Varying a nanobody against a bacterial DUF1428 protein

The starting design is a 119-residue nanobody set against a bacterial DUF1428 domain-containing protein. Its CDR1 and CDR2 loops rest on a largely hydrophobic surface formed by the target's helices and strands, with CDR3 at the edge. None of these binders has been made or tested, so all structures and binding effects are computed predictions.

Target sequence: MAKRRPKTTRRRPGLSGGRKRVLVVLFVPSVERDGMTAIDQPRWVDGALEMFGRVFGGATAYPKAQGIWRDDERGGALVKDEPVVVHCYTTPADIEDASNLAELGAFCRRMGHNARQGEIGLVVGDEYFAIRDFAEE

Starting nanobody: EVQLVESGGGVVQPGGSLRLSCAASGFTIIFNNMYWYRQAAGIERELIASITILGTTKYVDSVKGRFTISRDNSENTMYLQMNSLRAEDTGLYYCAAGWVDDPETSQYWGQGTLVTVSS

Predicted structure:
């Protein structure tokens, strides 16, 4: 009688049917880099939802949040922001798709440039990115 | 302007190691799958390694276990660690960035860095 190897010692017993998902989070800011001039945040949120829906299959935008960060370029002053968090769970295939990556990057660059941002915050999986290169092309 | 600049090539003995760098400017590499190609004299470029935004790597069999591709998003740079080098690894090494499975139509390319493996 042949001894079978354990099939899935990496998987927990009793947990089946789960599909691997990758978290994607985009932080849509409320003000320009000056910390004072409002941007058209609802329009950028709508754009993010539409793009995530198209390339990742869906997204959720949460109510406006309260944020704070330290501005090390201004002596460590605390800057408040009211970002909208837009998030989804997508597949590895969708986030690794080069065309989808190009659309995500283009959106981040447009928002960063046209809304006069210092950086755009993006989470992919377990990694946070602070995107600051907004040059078109 | 988009640029990819390779460095780290040189002359090395068989069994030696080199670390190649590919520095990007004019764009952030996080939105691109990244690739290393090599080209021996008189031969078409061949894809040897790739890495995705998630860090998923792929290698051709001839370099698997000897070469390691990696990326450092904070330095906007990709690397190729080459160990146990052989004479047949001699060639011009190019980095590339792009969105398509067809490396000839939509990718950005560097100018290449020469690796020579000889005694």
């Amino acid at each position: 009688m042949a001894k079978r190897r354990p099939k899935t010692t990496r998987r927990r017993p009793g947990l089946s049917g789960g599909r691997k998902r990758v978290l994607v989070v985009l932080f849509v800011p409320s003000v320009e880099r000056d910390g004072m001039t409002a941007i058209d945040q609802p329009r950028w949120v709508d754009g993010a939802l539409e793009m995530f829906g198209r390339v990742f299959g869906g997204a959720t935008a949460y109510p406006k949040a309260q944020g704070i960060w330290r501005d090390d370029e201004r002596g460590g002053a605390l800057v408040k922001d009211e970002p909208v968090v837009v998030h989804c769970y997508t597949t590895p295939a969708d986030i690794e798709d080069a065309s989808n990556l190009a659309e995500l990057g283009a959106f981040c660059r447009r928002m960063g440039h046209n809304a006069r941002q210092g950086e755009i915050g993006l989470v992919v999986g377990d990694e946070y990115f602070a995107i600051r290169d907004f040059a078109e092309e | 302007e988009v640029q990819l600049v390779e460095s780290g090539g040189g002359v090395v003995q068989p069994g030696g190691s080199l670390r190649l760098s590919c520095a990007a400017s004019g764009f952030t590499i996080i939105f691109n799958n990244m690739y290393w190609y090599r080209q021996a004299a008189g031969i078409e470029r061949e894809l040897i390694a790739s890495i995705t935004i998630l860090g998923t790597t792929k290698y051709v069999d001839s370099v698997k276990g000897r070469f390691t591709i990696s990326r450092d998003n904070s330095e906007n740079t990709m690397y190729l660690q080459m160990n146990s080098l052989r004479a047949e690894d001699t060639g011009l090494y190019y980095c590339a960035a792009g969105w398509v499975d067809d490396p000839e139509t939509s990718q950005y390319w560097g100018q290449g860095t020469l690796v020579t493996v000889s005694s």

Numbering runs sequentially along each chain, without an antibody scheme. The binder's I30, F31, I53 and L54 supply most of the nonpolar contact. Its N33, T52 and T56 form hydrogen bonds with target E96, and its W99 leans on target A98. Each variant is made from and compared with the reference, meaning the best design so far.

The first variant changes D to T at position 101 in CDR3, where the aspartate has no lasting contact with the target. It scores about level with the reference and is not kept. The threonine makes no lasting contact either, which suggests that the charge here matters little.

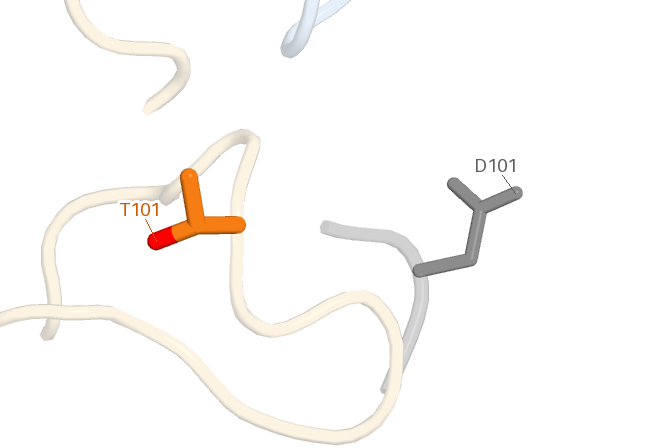
D to T at binder position 101, with the old binder laid onto the new pose, the old side chain gray and the new one orange; target residues, blue in close-ups, are too distant to draw. The close-ups each come from a single predicted structure, whose polar contacts are dashed; the text follows the consensus of the predictions, so the two can differ.

Next comes T to E at position 52 in CDR2. The threonine lies against target E96 and hydrogen-bonds to it. The calculation strongly disfavors this mutation. It yields no reliable placement for the binder, plausibly because the new carboxylate would sit beside the negative charge of target E96.

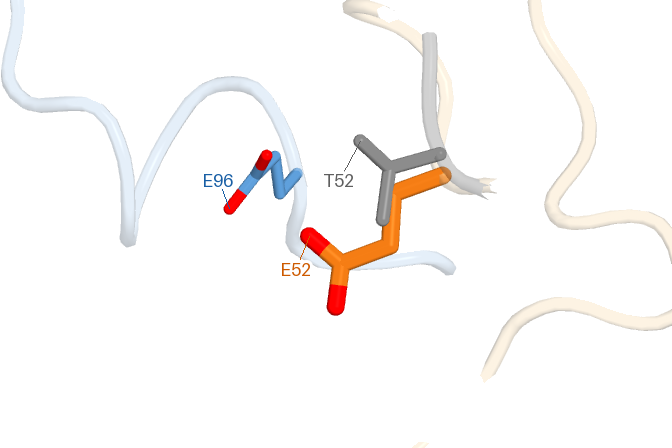
T to E at binder position 52, with the variant laid onto the earlier pose beside target E96.

In CDR1, a variant changes F to T at position 31, whose ring nestles among target L104, G105, C108, L122 and I131. It scores far below the reference, and the binding pose becomes uncertain. Small and partly polar, threonine probably cannot fill the space between helix and strands that the ring occupies.

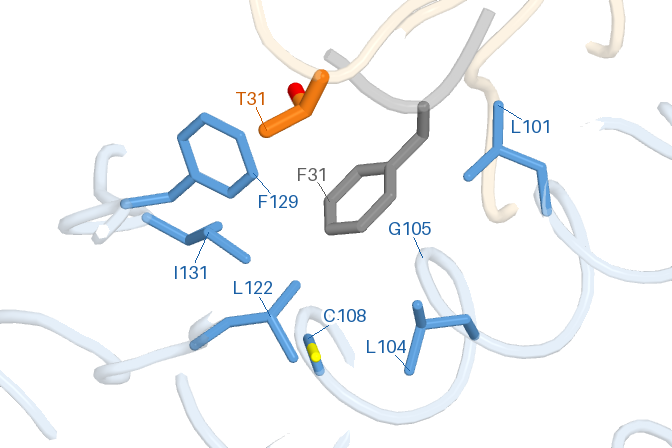
F to T at binder position 31, among target residues including L104, G105, C108, L122 and I131.

Nearby, N to W at position 33 replaces an asparagine that hydrogen-bonds to the backbone of target E96. This is expected to hurt badly. No dependable model of the complex emerges, and a likely reason is that the bulky indole cannot fit where a compact amide approaches the target's main chain.

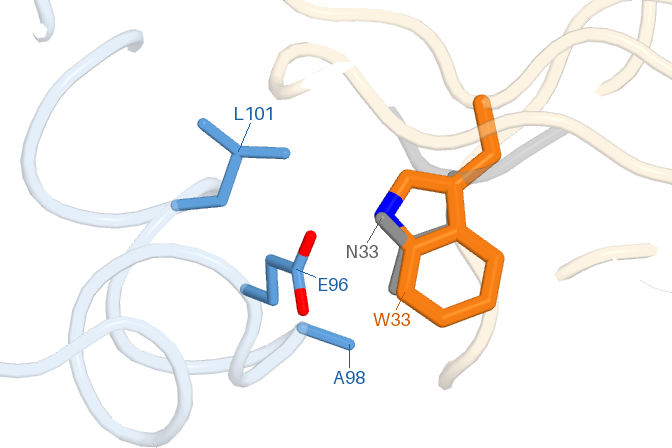
N to W at binder position 33, with target E96, A98 and L101.

The mutation I to L at position 30 alters a side chain resting on target F129 and I131, both in a strand. The variant falls far below the reference, with its placement on the target in doubt. Leucine is just as large and similarly greasy, so shape may be the issue: isoleucine branches closer to the backbone, which affects both its packing and the conformations the loop prefers.

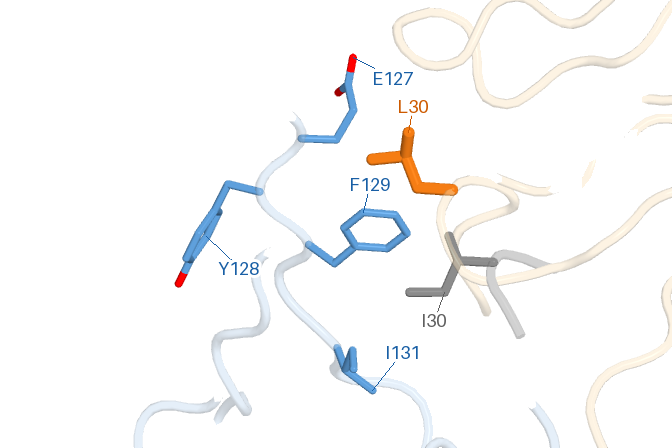
I to L at binder position 30, with target E127, Y128, F129 and I131.

Another variant changes N to P at position 33, replacing the amide that bonds to the backbone of target E96. It is heavily disfavored, and the calculation cannot settle on a pose. Proline has no hydrogen bond donor and restricts the backbone, so it may both remove the bond and distort CDR1.

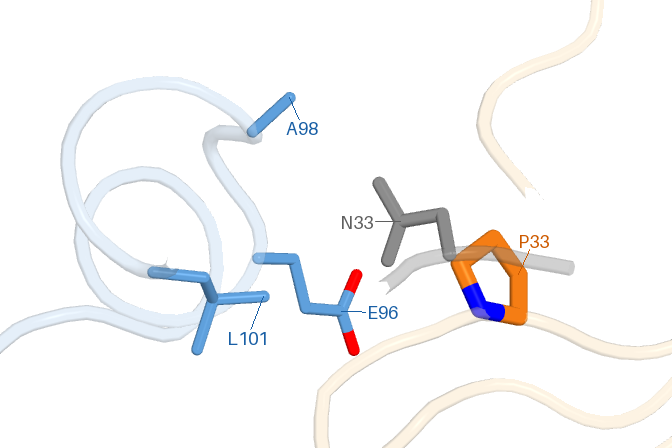
N to P at binder position 33, with target E96, A98 and L101.

In CDR2, I to R at position 53 replaces a residue tucked against target I95, L101 and V124. The result scores far below the reference and has no trustworthy pose. Those neighbors are all hydrocarbon side chains, which would probably offer little compensation for burying a long, charged arginine.

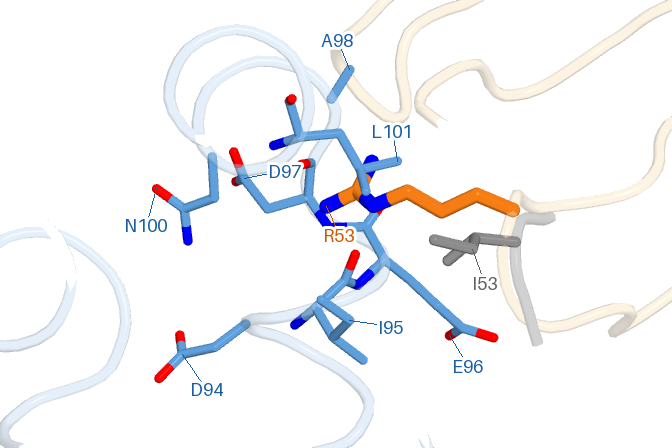
I to R at binder position 53, with the variant laid onto the earlier pose near target residues including I95, E96 and L101.

In CDR3, G to D at position 98 puts a side chain on a residue that only grazes target A98. The calculation favors this variant, and it becomes the reference. The aspartate now sits against target A98. Alanine offers no charged partner, so the gain may come from closer packing, or from a steadier loop once the flexible glycine is gone.

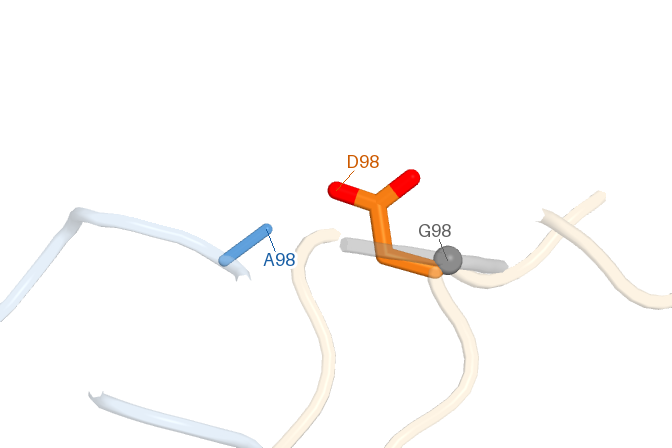
G to D at binder position 98, beside target A98.

With binder D98 in place, the next mutation is N to H at position 33, the residue bonded to the backbone of target E96. It scores far below the reference. Yet histidine keeps that bond and also presses against E96, while the binder's T28 gains a backbone hydrogen bond with target D133. Binder D98, however, loses its contact with target A98. The ring may shift how the binder sits, at a cost that the hydrogen bonds do not cover.

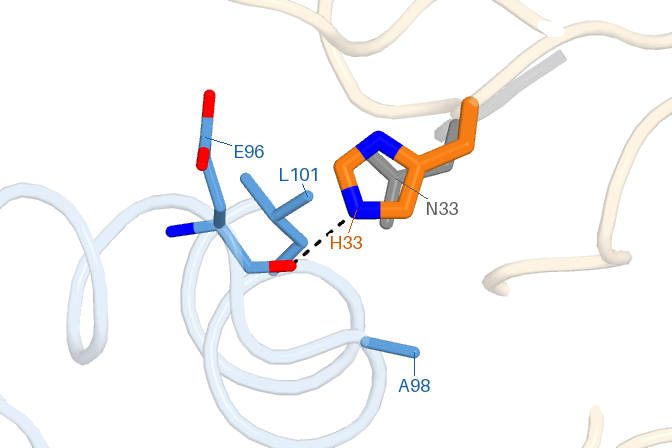
N to H at binder position 33, with target E96, A98 and L101.

One residue earlier, N to H at position 32 changes an asparagine with no persistent target contact. This is expected to help, and the mutation joins D98 in the reference. The histidine only brushes target L101, while the binder's I30 regains a contact with target I131 that was present in the starting design. The benefit may therefore be indirect, coming from how CDR1 presents its hydrophobic residues.

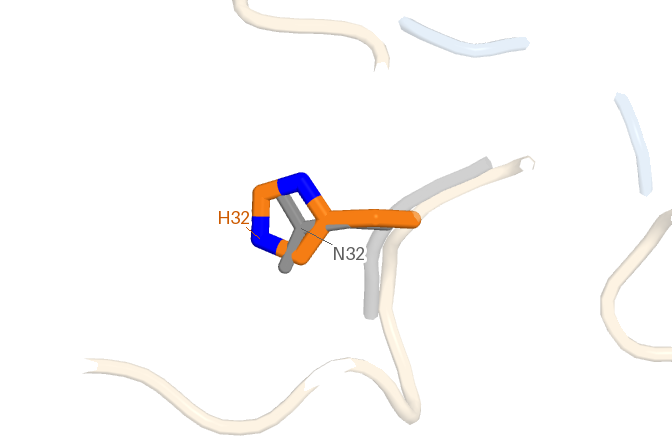
N to H at binder position 32, with no target residue near enough to draw.

Then I to E at position 53 swaps out the isoleucine that meets target I95, L101 and V124. The calculation strongly disfavors it and finds no convincing pose. Repulsion from target E96 could contribute, but arginine also fares badly here, so the simpler inference is that this nonpolar patch suits neither charge.

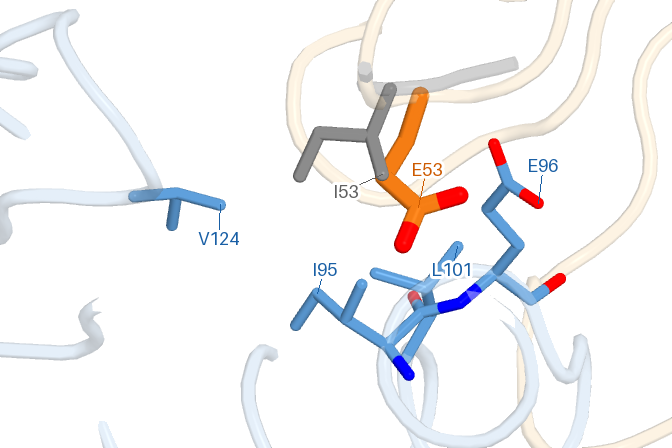
I to E at binder position 53, with the variant laid onto the earlier pose near target I95, E96, L101 and V124.

The mutation N to K at position 33 exchanges the amide bonded to target E96's backbone for a long, flexible amine. It scores below the reference. Lysine finds no stable partner, and binder D98 comes away from target A98. The binder's F31 trades target C108 for L101, and its T28 settles against target D133. Together with tryptophan, proline and histidine, this suggests that the site prefers asparagine's particular size and bonding geometry.

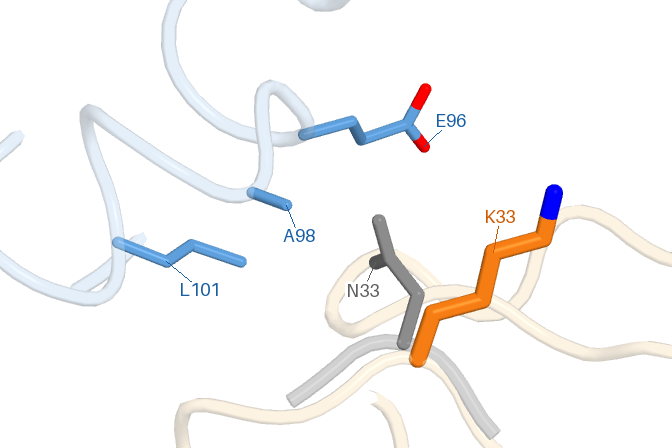
N to K at binder position 33, with target E96, A98 and L101.

Back in CDR3, P to G at position 103 replaces a proline that makes no regular contact with the target. The variant scores above the reference and takes its place, carrying H32 and D98 along. Glycine does not engage the target either, but the binder's V100 now reaches target A102. Removing the rigid proline probably lets the loop lie closer to the target helix.

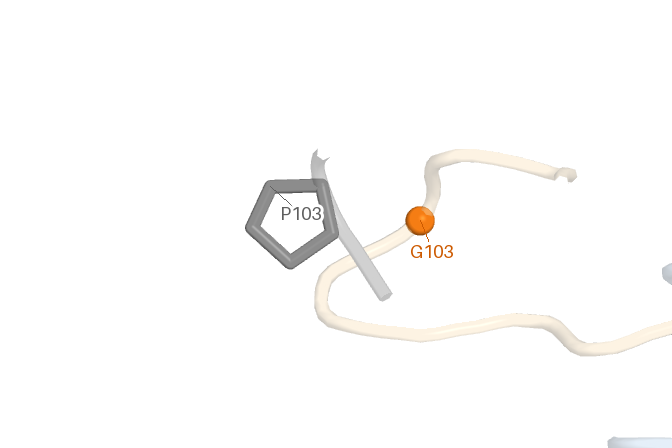
P to G at binder position 103, with the old binder laid onto the new pose and no target residue near enough to draw.

In CDR1, I to W at position 30 changes the residue lying on target F129 and I131. This is expected to hurt a great deal. Tryptophan keeps those contacts and adds target A130, and the binder's T28 gains hydrogen bonds to target D133, but binder I53 loses touch with target V124. The large ring may improve its own reach while disturbing the fit of CDR2. As with leucine, being hydrophobic does not seem to be enough.

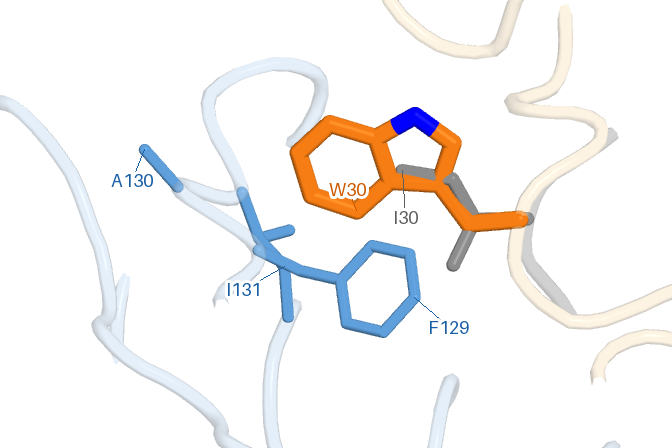
I to W at binder position 30, with target F129, A130 and I131.

Next door, F to D at position 31 replaces the ring surrounded by target L104, G105, C108, L122 and I131. The variant scores far below the reference, and its position on the target is unresolved. Like threonine, aspartate probably leaves the hollow underfilled, and it adds a charge that is costly to take out of water.

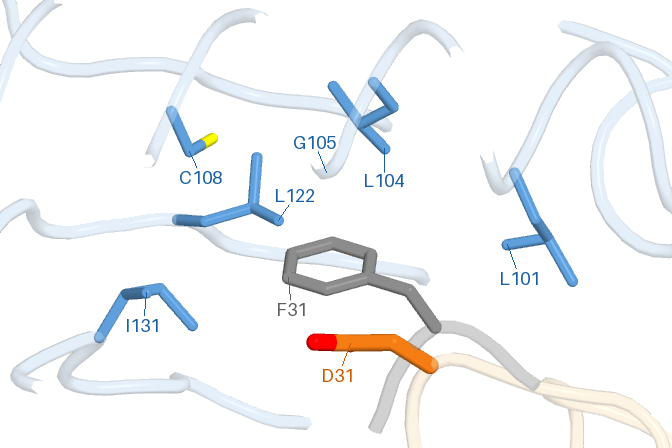
F to D at binder position 31, with the variant laid onto the earlier pose among target L101, L104, G105, C108, L122 and I131.

In CDR2, T to R at position 52 replaces the threonine that touches and hydrogen-bonds to target E96. The calculation shows no clear preference, so the reference stays. Arginine still lies against E96 but lacks the hydrogen bond, while the binder's N73 gains one to target E127. The threonine's bond thus appears replaceable, which points to charge as the trouble with glutamate here, although that variant comes from an earlier reference.

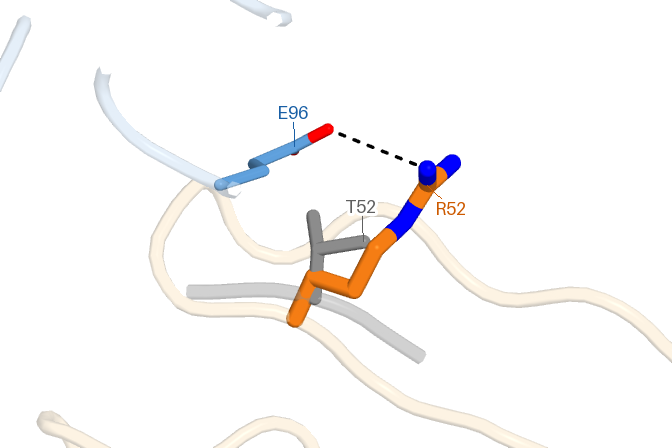
T to R at binder position 52, beside target E96.

The best design of the series combines G to D at position 98, N to H at position 32 and P to G at position 103. It scores far above the start, and its interface is predicted with confidence. The original CDR1 and CDR2 contacts remain, while CDR3 sits differently: binder D98 rests on target A98, binder V100 meets target A98 and A102, and binder T105 hydrogen-bonds to target S99. The binder's W99 is no longer among the steady contacts.

Final nanobody: EVQLVESGGGVVQPGGSLRLSCAASGFTIIFHNMYWYRQAAGIERELIASITILGTTKYVDSVKGRFTISRDNSENTMYLQMNSLRAEDTGLYYCAADWVDDGETSQYWGQGTLVTVSS

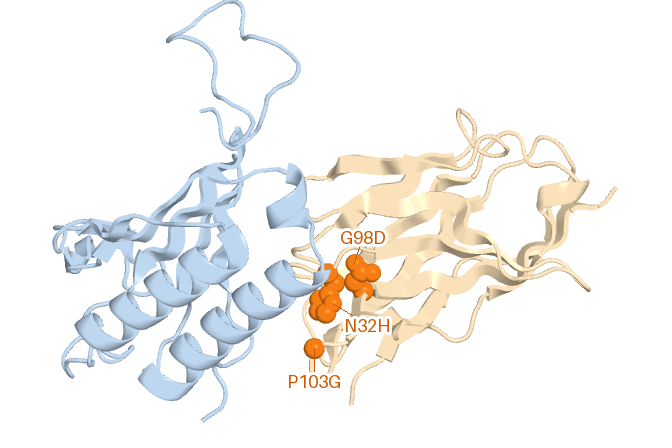
The whole final complex, with the target pale blue, the binder pale orange and the side chains that differ from the start as orange spheres.

Against this target, the predictions favor a closely fitted hydrophobic center. On the binder, that means a large nonpolar ring at position 31, isoleucine at 30 for target F129 and I131, and a nonpolar side chain such as isoleucine at 53. Around target E96, they favor asparagine at binder position 33 and accept threonine or arginine at 52. The binder's L54 and T56 also carry contacts, though no variant probes them. The gains come at the margins, from binder H32, D98 and G103, probably through how the loops settle.

The predictions argue against small polar residues at binder position 31, either charge at 53, a negative charge at 52, leucine or tryptophan at 30, and every replacement tried at 33. They favor preserving the fit of these central residues, even over a mutation that adds contacts, and adjusting the loops around them.